Client: The target is a LytR/AlgR family response regulator transcription factor from an unclassified Flavihumibacter, and the binder is an antibody Fv, with heavy-chain residues marked H: and light-chain residues L:, each chain numbered sequentially.
Target sequence: MQLHELYIRNNNRRYRVALEDILLVESSNNYCRIHTTAKKSHLVRRPLEDLADKLPAEAFIRIHKSYIIGRSHIQFFEGYNVQVNDKRLPIGRAYYNELMKSMVVF
Starting design, heavy then light chain: VH: QVQLQQSGPELVKPGASVKISCKASGYTITSYQISWVKQRPGEGPEWIGRIFPGYGYTSSTGKFKDKATLTADKSSNTAYIHLSSLTSEDSAVYFCARLGFYIGKNYWGQGTTLTVSS VL: DIQMTQSPASLSASVGEAVTITCRLSENVESPRAWYQQKQGKSPQLLVYRTSKLAEGVPSRFSGSGSGTQFSLKINSLQPEDFGTYYCQHHLSIVVTFGGGTKLEIK

Predicted starting complex, target first:
Amino acid sequence: MQLHELYIRNNNRRYRVALEDILLVESSNNYCRIHTTAKKSHLVRRPLEDLADKLPAEAFIRIHKSYIIGRSHIQFFEGYNVQVNDKRLPIGRAYYNELMKSMVVF
Amino acid sequence: QVQLQQSGPELVKPGASVKISCKASGYTITSYQISWVKQRPGEGPEWIGRIFPGYGYTSSTGKFKDKATLTADKSSNTAYIHLSSLTSEDSAVYFCARLGFYIGKNYWGQGTTLTVSS
Amino acid sequence: DIQMTQSPASLSASVGEAVTITCRLSENVESPRAWYQQKQGKSPQLLVYRTSKLAEGVPSRFSGSGSGTQFSLKINSLQPEDFGTYYCQHHLSIVVTFGGGTKLEIK
Repeated sequence: MQLHELYIRNNNRRYRVALEDILLVESSNNYCRIHTTAKKSHLVRRPLEDLADKLPAEAFIRIHKSYIIGRSHIQFFEGYNVQVNDKRLPIGRAYYNELMKSMVVF
Repeated sequence: QVQLQQSGPELVKPGASVKISCKASGYTITSYQISWVKQRPGEGPEWIGRIFPGYGYTSSTGKFKDKATLTADKSSNTAYIHLSSLTSEDSAVYFCARLGFYIGKNYWGQGTTLTVSS
Repeated sequence: DIQMTQSPASLSASVGEAVTITCRLSENVESPRAWYQQKQGKSPQLLVYRTSKLAEGVPSRFSGSGSGTQFSLKINSLQPEDFGTYYCQHHLSIVVTFGGGTKLEIK
């Protein structure tokens, strides 16, 4: 069985986070907050760009200079917004076209 | 000091297969994806695909889907490309590379020359 | 799929001149864009990433710019060591695409 996971160091512990449980990554300056399905979040002292190079594009997509979202947790799009679980997130104008192209729409 | 060391040149006959290695030092290959790039003489680089060993993801372009197989061995910290059913069109230099798209840190192997000759 | 065209295919310039090399995408997307220099017999070397950021150790005479569908590499005050082949690169989702190249010859 192949597990898709990453580990977040906090104090003396390495917390396991399954990729499928990551709703989104939110940044401000030097920190990122990883939001999970268990209504927990993990604070990582790294800019979003570092995580962008380490998160697989199979499972994640960047929608804004401040947000990377888990593809499996997208509920709907409305205008320049996306709903991820209970959060409504803005889509940056420069990210919009690629995001729309990534969908099969009937 | 991240380094990618590739296996030596290969001279093979048409129809054969070859496996090129890319040994990483200075980091653990599970932490980053590794790309493979083909470059024929006088031509630009052509991206074959990549492997993300820590997650087990691989992807390659349609052109290389049936030509190249990307694998990694975590215990030896080594990535591999296996090229099958070789023809003269496969003669090229093959590079492995750890490409950083957002953080601007790139590391390239020295290249492996593959010559397919009858 | 996003098409990428690099121009010119070759150019010749004198030491001290400025040159500009351009890549054009078929669509306007936000994605990392890069420039590489390659000397004969060597692997490509990163010059610029994320459109305008210089890689470590790259001289300040190199600069990258662009927005929308077009991005460019400019070399101010060419030096003899700047001859070689230059490639643009675009990364979108999983896929990496290289431009066709620009061979820069110094007069």

Consultant: Everything that follows is computed, not measured: a structure prediction model supplies the structures, and its judgement of the interface, not an assay, decides how each variant fares.

Client: Tell me whether leucine in place of H:Tyr32, proline in place of L:Arg50 and threonine in place of L:Leu92 leave the binder binding the target better or worse than the incumbent, here the starting design.

Consultant: Far worse, by prediction, so the incumbent stands. H:Tyr32, in CDR-H1, packs against the target's Lys54; L:Arg50, in CDR-L2, forms a salt bridge with Glu49; L:Leu92, in CDR-L3, packs on Glu98. The variant has no reliable predicted pose, so its new contacts can't be read. Proline carries no charge to pair with Glu49, which probably hurts, though the three mutations can't be separated.

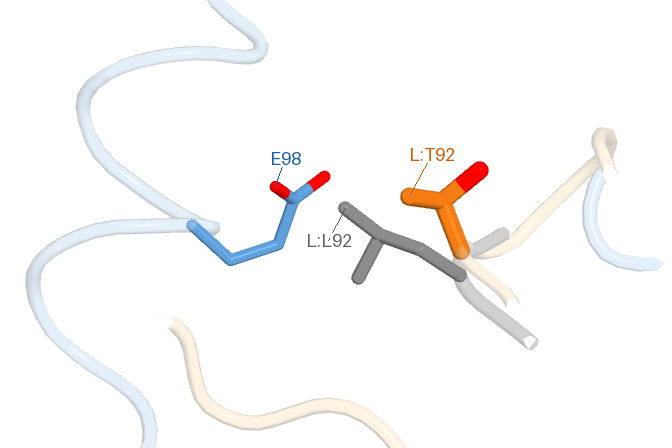
Threonine in place of L:Leu92, laid onto the earlier design's pose beside the target's Glu98, with the old side chain gray, the new one orange and the target's residue blue. Each close-up shows one of several predicted models, with close polar atoms joined by dashes; the text counts only contacts that most of the models share.

Client: Give me a call on methionine in place of H:Phe101, histidine in place of H:Ile103 and alanine in place of L:Glu30: keep, cut, or indifferent?

Consultant: Cut; binding is predicted to worsen greatly. Both heavy-chain residues sit in CDR-H3, where their backbones hydrogen-bond to the target's Asp53, and H:Ile103 also packs on Glu49 and Asp50. L:Glu30, in CDR-L1, packs on Ala94 and Tyr95. Where these contacts go is unclear, because the model doesn't settle on a pose. Alanine is much smaller than glutamate, so lost packing at L:30 may contribute.

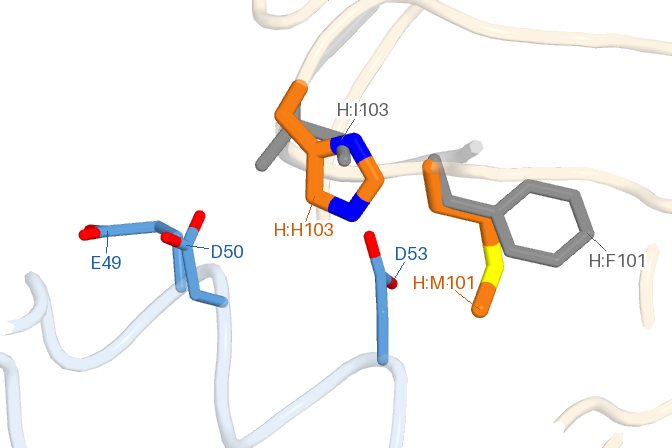
Histidine in place of H:Ile103 and methionine in place of H:Phe101, near the target's Glu49, Asp50 and Asp53.

Client: Would isoleucine in place of H:Gly56 and asparagine in place of H:Gly100 strengthen how the binder grips the target?

Consultant: No, the predicted grip is far weaker. In the incumbent, H:Gly56 in CDR-H2 only grazes the target's Gln2, and H:Gly100 in CDR-H3 only grazes Asp53. Neither glycine has much contact to lose, so the likelier trouble is added bulk in tight places. That remains a guess, since the variant's placement is too uncertain to show a clash.

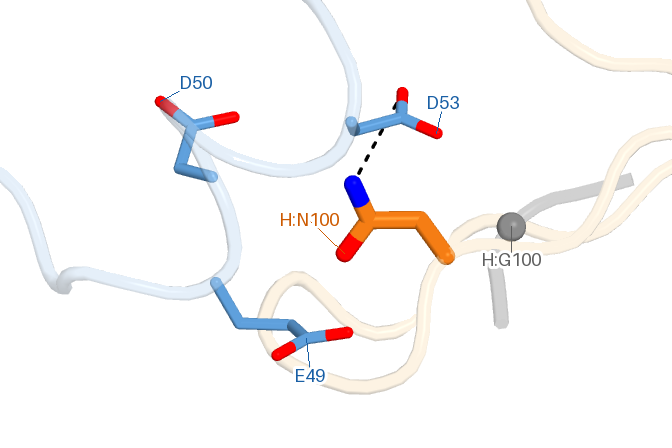
Asparagine in place of H:Gly100, near the target's Glu49, Asp50 and Asp53.

Client: Identify the impact of arginine in place of H:Tyr57, tryptophan in place of H:Ile103 and glutamine in place of L:Asn28 on the binding strength of this binder.

Consultant: Predicted binding strength drops sharply, and the incumbent is unchanged. H:Tyr57, in CDR-H2, lies across the target's His4, Pro56 and Glu58, while H:Ile103 packs on Glu49 and Asp50. L:Asn28, in CDR-L1, has only a glancing contact with Asn97. Arginine could in principle pair with Glu58, but it gives up the aromatic ring, and that may cost more. No dependable new contacts are available to test the idea.

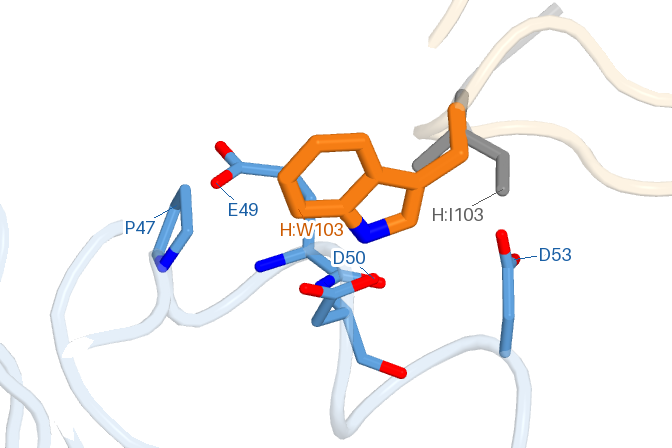
Tryptophan in place of H:Ile103, near the target's Pro47, Glu49, Asp50 and Asp53.

Client: Would glutamate in place of H:Tyr102, leucine in place of H:Ile103 and proline in place of L:Glu30 help or hurt the interaction with the target?

Consultant: Hurt, and badly, according to the model. H:Tyr102, in CDR-H3, packs on the target's Glu49, Ala52 and Asp53. Glutamate there brings a negative charge up to two acids, so repulsion is a reasonable suspect. H:Ile103 and L:Glu30 change as well, and without a trustworthy pose the blame can't be divided.

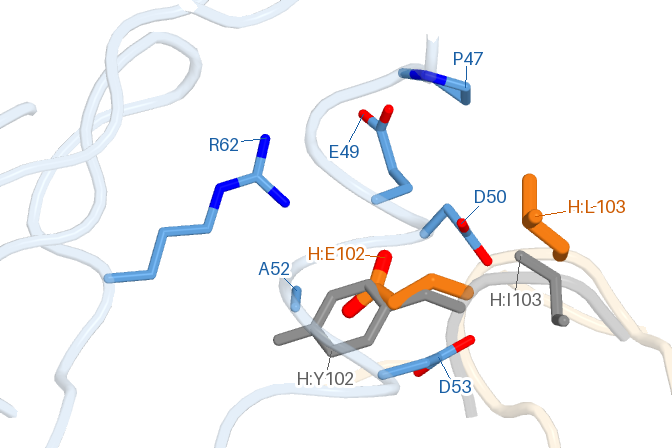
Glutamate in place of H:Tyr102 and leucine in place of H:Ile103, near the target's Glu49, Asp50, Ala52, Asp53 and Arg62.

Client: Tell me whether tryptophan in place of H:Tyr55, tryptophan in place of H:Phe101 and threonine in place of H:Tyr102 leave the binder binding better or worse than the incumbent.

Consultant: Much worse, on the prediction. H:Tyr55, in CDR-H2, packs on the target's Leu19 and Pro56, and its side chain hydrogen-bonds to the backbone of Lys54. H:Tyr102 covers Glu49, Ala52 and Asp53, and threonine is too small to cover the same area, which probably matters. The two tryptophans may add to the damage, but the predicted complex is too uncertain to say.

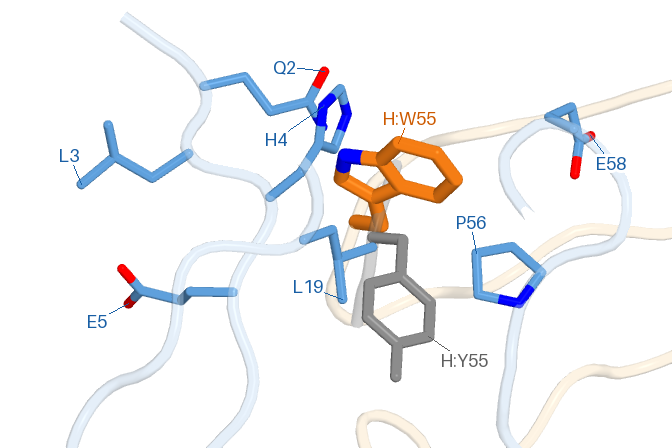
Tryptophan in place of H:Tyr55, laid onto the earlier design's pose, near the target's His4, Leu19, Pro56 and Glu58.

Client: Give me a call on phenylalanine in place of both H:Tyr55 and H:Tyr102, aspartate in place of H:Gly100 and isoleucine in place of L:Leu92: keep, cut, or indifferent?

Consultant: Cut; the model expects far weaker binding. The phenylalanines keep their rings and lose only hydroxyls, and isoleucine stays greasy beside the target's Glu98. The sharpest change in character is at H:Gly100, which skims Asp53: aspartate sets one negative charge near another. Repulsion there is plausible, but the four mutations come together and the new arrangement is unresolved.

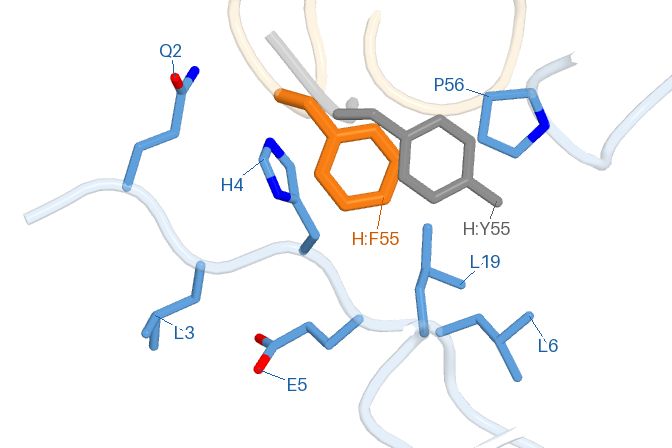
Phenylalanine in place of H:Tyr55, laid onto the earlier design's pose, near the target's His4, Leu6, Leu19 and Pro56.

Client: Would isoleucine in place of H:Phe52, glutamine in place of H:Tyr57 and serine in place of L:Glu30 strengthen how the binder grips the target?

Consultant: No, the grip is predicted to weaken greatly. H:Phe52, in CDR-H2, packs on the target's Lys54 and Pro56, next to H:Tyr57 on His4, Pro56 and Glu58. Two aromatic rings vanish from one patch, the likeliest loss. Serine also shortens L:Glu30, which packs on Ala94 and Tyr95. The model offers no firm replacement contacts.

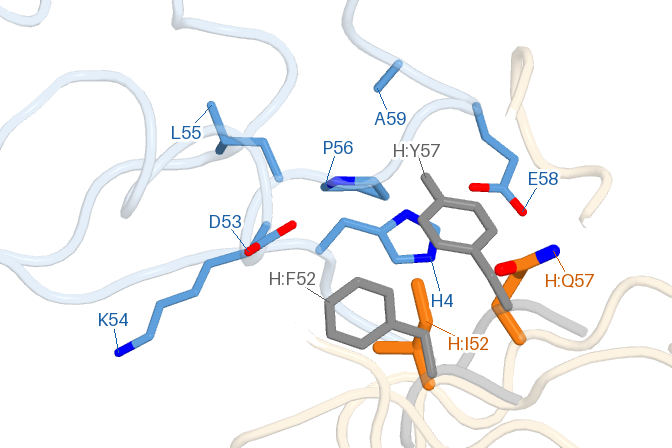
Isoleucine in place of H:Phe52 and glutamine in place of H:Tyr57, laid onto the earlier design's pose, near the target's His4, Lys54, Pro56 and Glu58.

Client: Identify the impact of isoleucine in place of H:Arg50, tyrosine in place of H:Thr58, lysine in place of L:Val29 and leucine in place of L:Arg50 on the binding strength of this binder.

Consultant: Binding strength is predicted to fall steeply. H:Arg50, in CDR-H2, has a salt bridge with the target's Glu58, and L:Arg50 has one with Glu49. Isoleucine and leucine are uncharged and can make neither, which likely explains much of the drop. H:Thr58 and L:Val29 have only slight contacts to begin with, and their part is unknown.

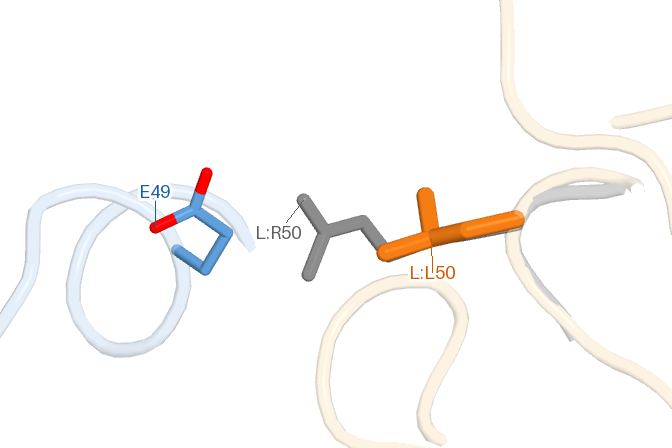
Leucine in place of L:Arg50, laid onto the earlier design's pose, near the target's Glu49.

Client: Would tyrosine in place of H:Phe52, phenylalanine in place of H:Tyr55, threonine in place of H:Ile103 and asparagine in place of L:Ser93 help or hurt the interaction with the target?

Consultant: Help, by prediction, and all four carry forward in a new incumbent. H:Tyr52 packs on the target's Leu55 and Pro56, and its side chain hydrogen-bonds to the backbone of Ala57. H:Phe55 gives up the bond to Lys54 but now packs on Glu5, Leu6, Leu19, Leu55 and Pro56, a good match for a greasy ring. H:Thr103 adds a side-chain hydrogen bond to Asp53, and L:Asn93, in CDR-L3, gains one to Arg71. Against that, L:Glu30 loses a backbone hydrogen bond with Ala94. Which mutation matters most can't be told.

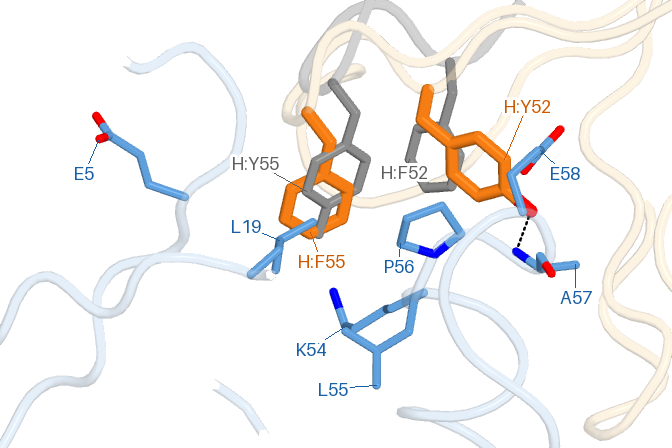
Phenylalanine in place of H:Tyr55 and tyrosine in place of H:Phe52, near the target's Leu19, Lys54, Leu55, Pro56 and Ala57.

Client: Against that incumbent, tell me whether tyrosine in place of L:Arg50, methionine in place of L:Leu92 and aspartate in place of L:Ile94 leave the binder binding better or worse.

Consultant: Far worse, in the model's estimate. L:Arg50 keeps its salt bridge with the target's Glu49 despite lying close to the positive Arg62, and L:Ile94, in CDR-L3, packs on Ala57 and Glu58. Tyrosine drops a useful positive charge, while aspartate adds a negative one beside Glu58; both run against the local charge. The pose is again too vague to confirm this.

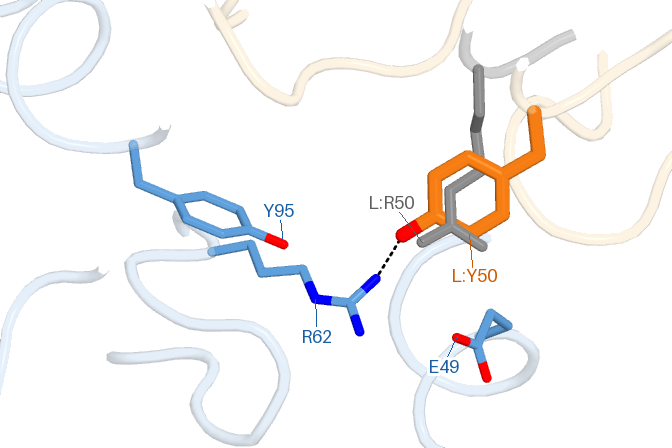
Tyrosine in place of L:Arg50, near the target's Glu49, Arg62 and Tyr95.

Client: Give me a call on aspartate in place of H:Ser31, arginine in place of H:Tyr32 and phenylalanine in place of L:His91: keep, cut, or indifferent?

Consultant: Keep; binding is predicted to improve, and all three join the incumbent. In CDR-H1, H:Tyr32 hydrogen-bonds to the target's Asp50; H:Arg32 replaces that with a salt bridge, a likely gain, although Arg46 and Lys54 are positive neighbors. H:Asp31 loses the backbone hydrogen bond that H:Ser31 makes to Lys54. L:Phe91 makes only slight contact, with Ala57. L:Arg50 also packs on Glu49 again, so the credit is shared.

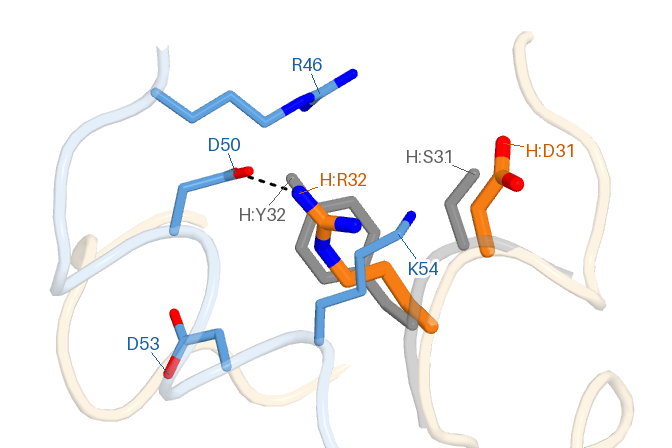
Arginine in place of H:Tyr32 and aspartate in place of H:Ser31, near the target's Arg46, Asp50, Asp53 and Lys54.

Client: Would asparagine in place of H:Gly100 and H:Tyr102, arginine in place of H:Gly104 and tyrosine in place of L:Ile94 strengthen how the binder grips the target?

Consultant: No, the predicted grip is much weaker, and the incumbent holds. H:Tyr102 now packs on the target's Arg62 as well as Glu49, Ala52 and Asp53. Asparagine has no ring to span that surface, a probable loss. The two glycines merely brush Asp53, and larger side chains may not fit there. With no convincing pose, none of this can be pinned down.

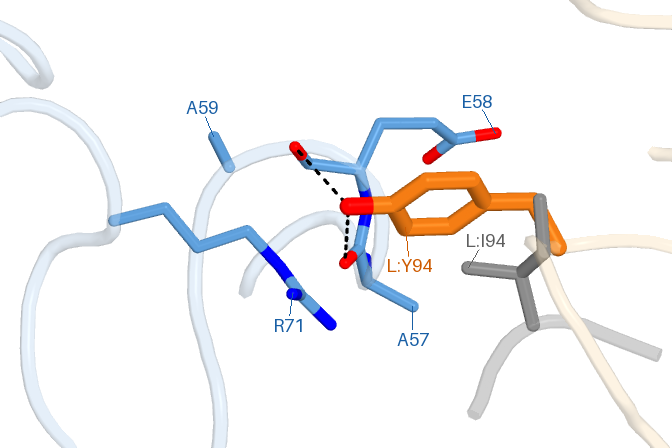
Tyrosine in place of L:Ile94, near the target's Ala57, Glu58, Ala59 and Arg71.

Client: Identify the impact of serine in place of H:Gly54 and serine in place of L:Asn93 on the binding strength of this binder.

Consultant: Binding strength is predicted to decrease, plainly but not drastically. Here the pose is readable. H:Gly54, in CDR-H2, grazes the target's Gln2, and serine has no lasting contact. L:Ser93 keeps the backbone hydrogen bond to Glu98 and even gains a side-chain one to Arg71. The contacts therefore don't explain the decline.

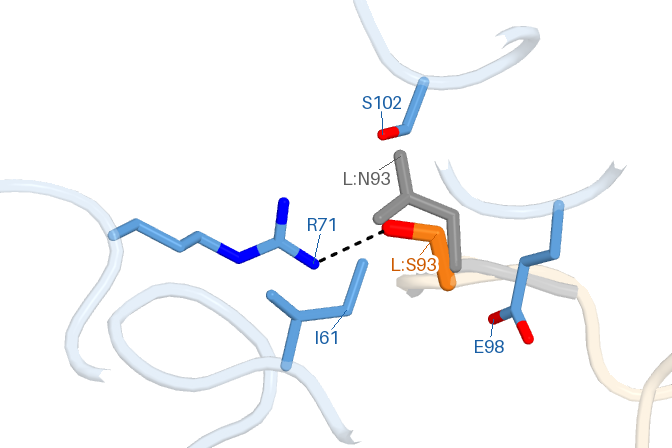
Serine in place of L:Asn93, near the target's Ile61, Arg71, Glu98 and Ser102.

Client: Would serine in place of L:Leu92 and leucine in place of L:Val95 help or hurt the interaction with the target?

Consultant: Help, the model predicts, and both mutations enter the incumbent. L:Leu92 packs its greasy side chain on the target's charged Glu98; serine hydrogen-bonds to Glu98 instead, a better match in polarity. Position L:95 has no lasting target contact before or after. Elsewhere, L:Glu27 packs on Lys101 and L:Glu30 regains its backbone hydrogen bond with Ala94. The serine is the more obvious contributor, but the pair isn't tested apart.

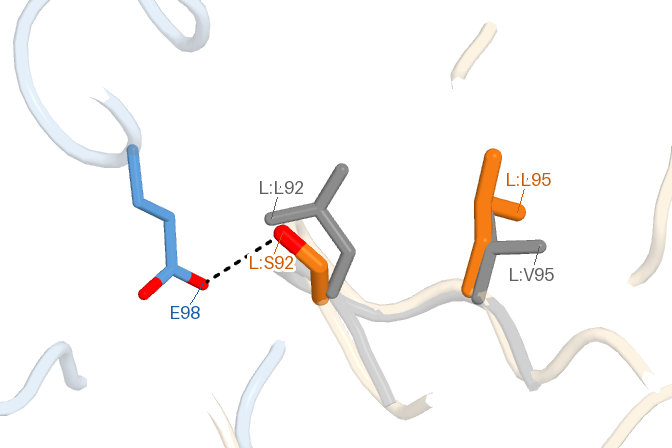
Serine in place of L:Leu92 and leucine in place of L:Val95, near the target's Glu98.

Client: Tell me whether serine in place of H:Tyr52, H:Gly54 and H:Thr103, with isoleucine in place of H:Phe101, leaves the binder binding better or worse than the incumbent.

Consultant: Far worse, as predicted. H:Ser52 only skims the target's Pro56, losing the packing on Leu55 and Pro56 and the bond to the backbone of Ala57; so small a side chain probably can't replace tyrosine. H:Ser103 keeps its hydrogen bonds to Asp53 but not the packing on Glu49 and Asp53. H:Ile101 retains its backbone bond. A new bond from H:Gln33 to the backbone of Leu55 doesn't compensate.

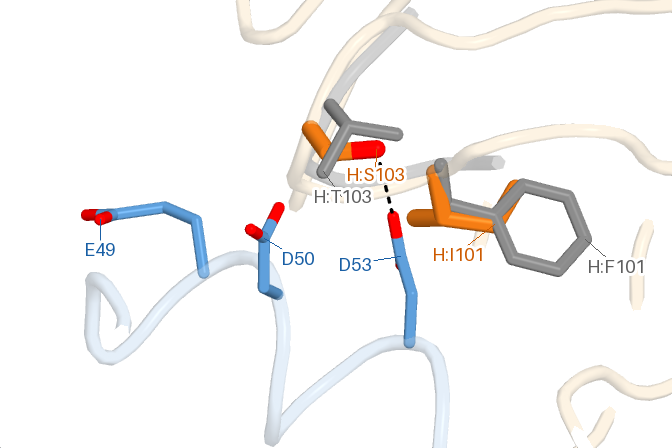
Serine in place of H:Thr103 and isoleucine in place of H:Phe101, near the target's Glu49, Asp50 and Asp53.

Client: Give me a call on lysine in place of H:Arg50, histidine in place of L:Val29 and asparagine in place of L:Arg50: keep, cut, or indifferent?

Consultant: Cut; predicted binding worsens greatly. H:Lys50 still has its salt bridge with the target's Glu58, so that contact doesn't account for the fall. L:Asn50 is uncharged and loses the salt bridge with Glu49, a likelier cause. L:His29 also gives up most of the packing L:Val29 has on Glu98, and L:Asn28 loses a backbone hydrogen bond to Asn97.

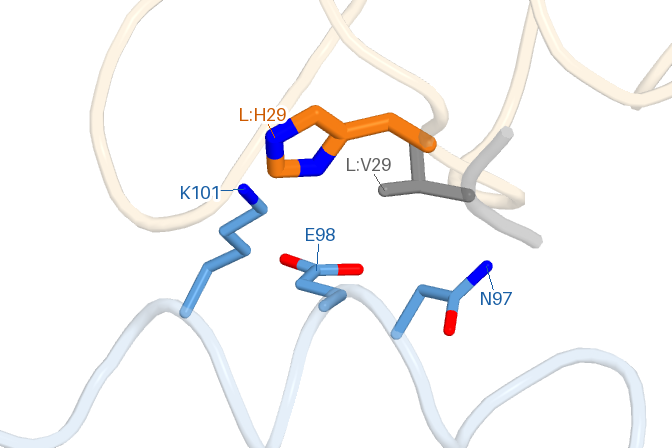
Histidine in place of L:Val29, near the target's Asn97, Glu98 and Lys101.

Client: Would serine in place of H:Tyr52, valine in place of H:Phe55, arginine in place of H:Tyr57 and glycine in place of L:Asn93 strengthen how the binder grips the target?

Consultant: No, it is predicted to weaken the grip severely. Three aromatic rings leave CDR-H2 together. H:Val55 touches only the target's Pro56, without Leu6 or Leu19, and H:Arg57 packs on Glu58 alone, without His4, Pro56 or Ala59. H:Ser52 does hydrogen-bond to Glu58, but that seems poor exchange for so much lost surface. L:Gly93 also loses its backbone bond to Glu98.

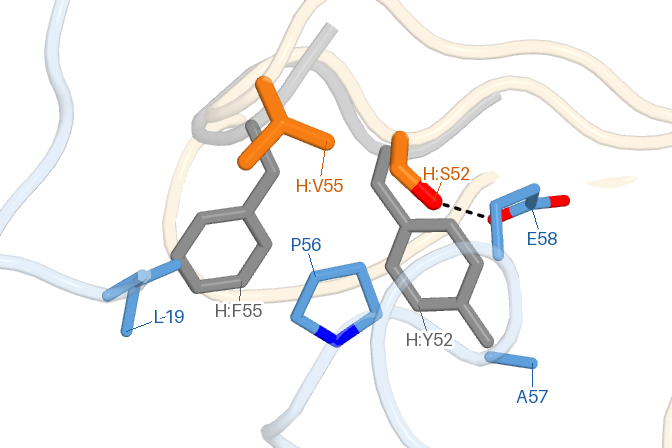
Valine in place of H:Phe55 and serine in place of H:Tyr52, with the old binder laid onto the new pose, near the target's Leu19, Pro56, Ala57 and Glu58.

Client: Which design stands as the overall best?

Consultant: The incumbent that gains L:Ser92 and L:Leu95. It also carries H:Asp31, H:Arg32, H:Tyr52, H:Phe55, H:Thr103, L:Phe91 and L:Asn93. It is predicted to bind far better than the starting design, with moderate confidence in its interface.
Final design, heavy then light chain: VH: QVQLQQSGPELVKPGASVKISCKASGYTITDRQISWVKQRPGEGPEWIGRIYPGFGYTSSTGKFKDKATLTADKSSNTAYIHLSSLTSEDSAVYFCARLGFYTGKNYWGQGTTLTVSS VL: DIQMTQSPASLSASVGEAVTITCRLSENVESPRAWYQQKQGKSPQLLVYRTSKLAEGVPSRFSGSGSGTQFSLKINSLQPEDFGTYYCQHFSNILVTFGGGTKLEIK

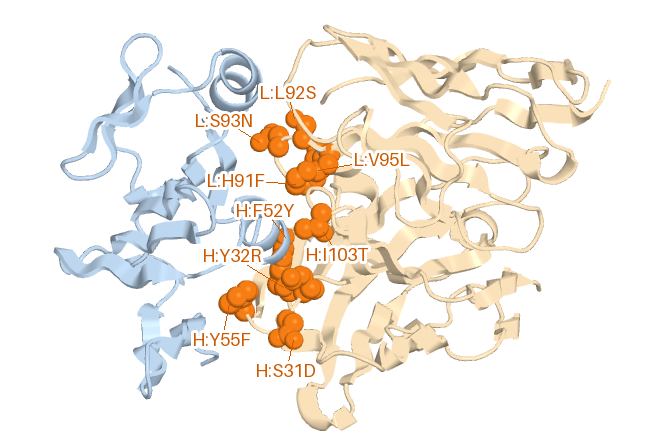
The whole final complex, with the target pale blue, the binder pale orange and the side chains that differ from the start shown as orange spheres.

Client: So what does this target want from a binder?

Consultant: The predictions favor an aromatic CDR-H2 over the target's His4, Leu19 and Pro56: tyrosine at H:52, phenylalanine at H:55 and tyrosine at H:57. Smaller or non-aromatic side chains there appear only in losing variants, though always in company, and phenylalanine at H:55 loses once before it wins.

Charge comes next. Arginine suits H:32 against Asp50, H:50 against Glu58 and L:50 against Glu49. Every replacement tried at the two positions numbered 50 loses, even lysine at H:50, which keeps its salt bridge. In CDR-H3, tyrosine at H:102 is best left alone, and threonine at H:103 is the only replacement there that fares well.

On the light chain, the predictions favor glutamate at L:27 facing Lys101, glutamate at L:30, serine at L:92, asparagine at L:93 and isoleucine at L:94. The case for serine is tentative, since threonine, also small and polar, loses at L:92 alongside other mutations.

What to avoid is extra negative charge near Glu49, Asp53 or Glu58, and side chains added at glycines H:54, H:56, H:100 and H:104. Because the mutations are tested in groups, these are leanings rather than rules, and whether any of these designs really binds is unknown.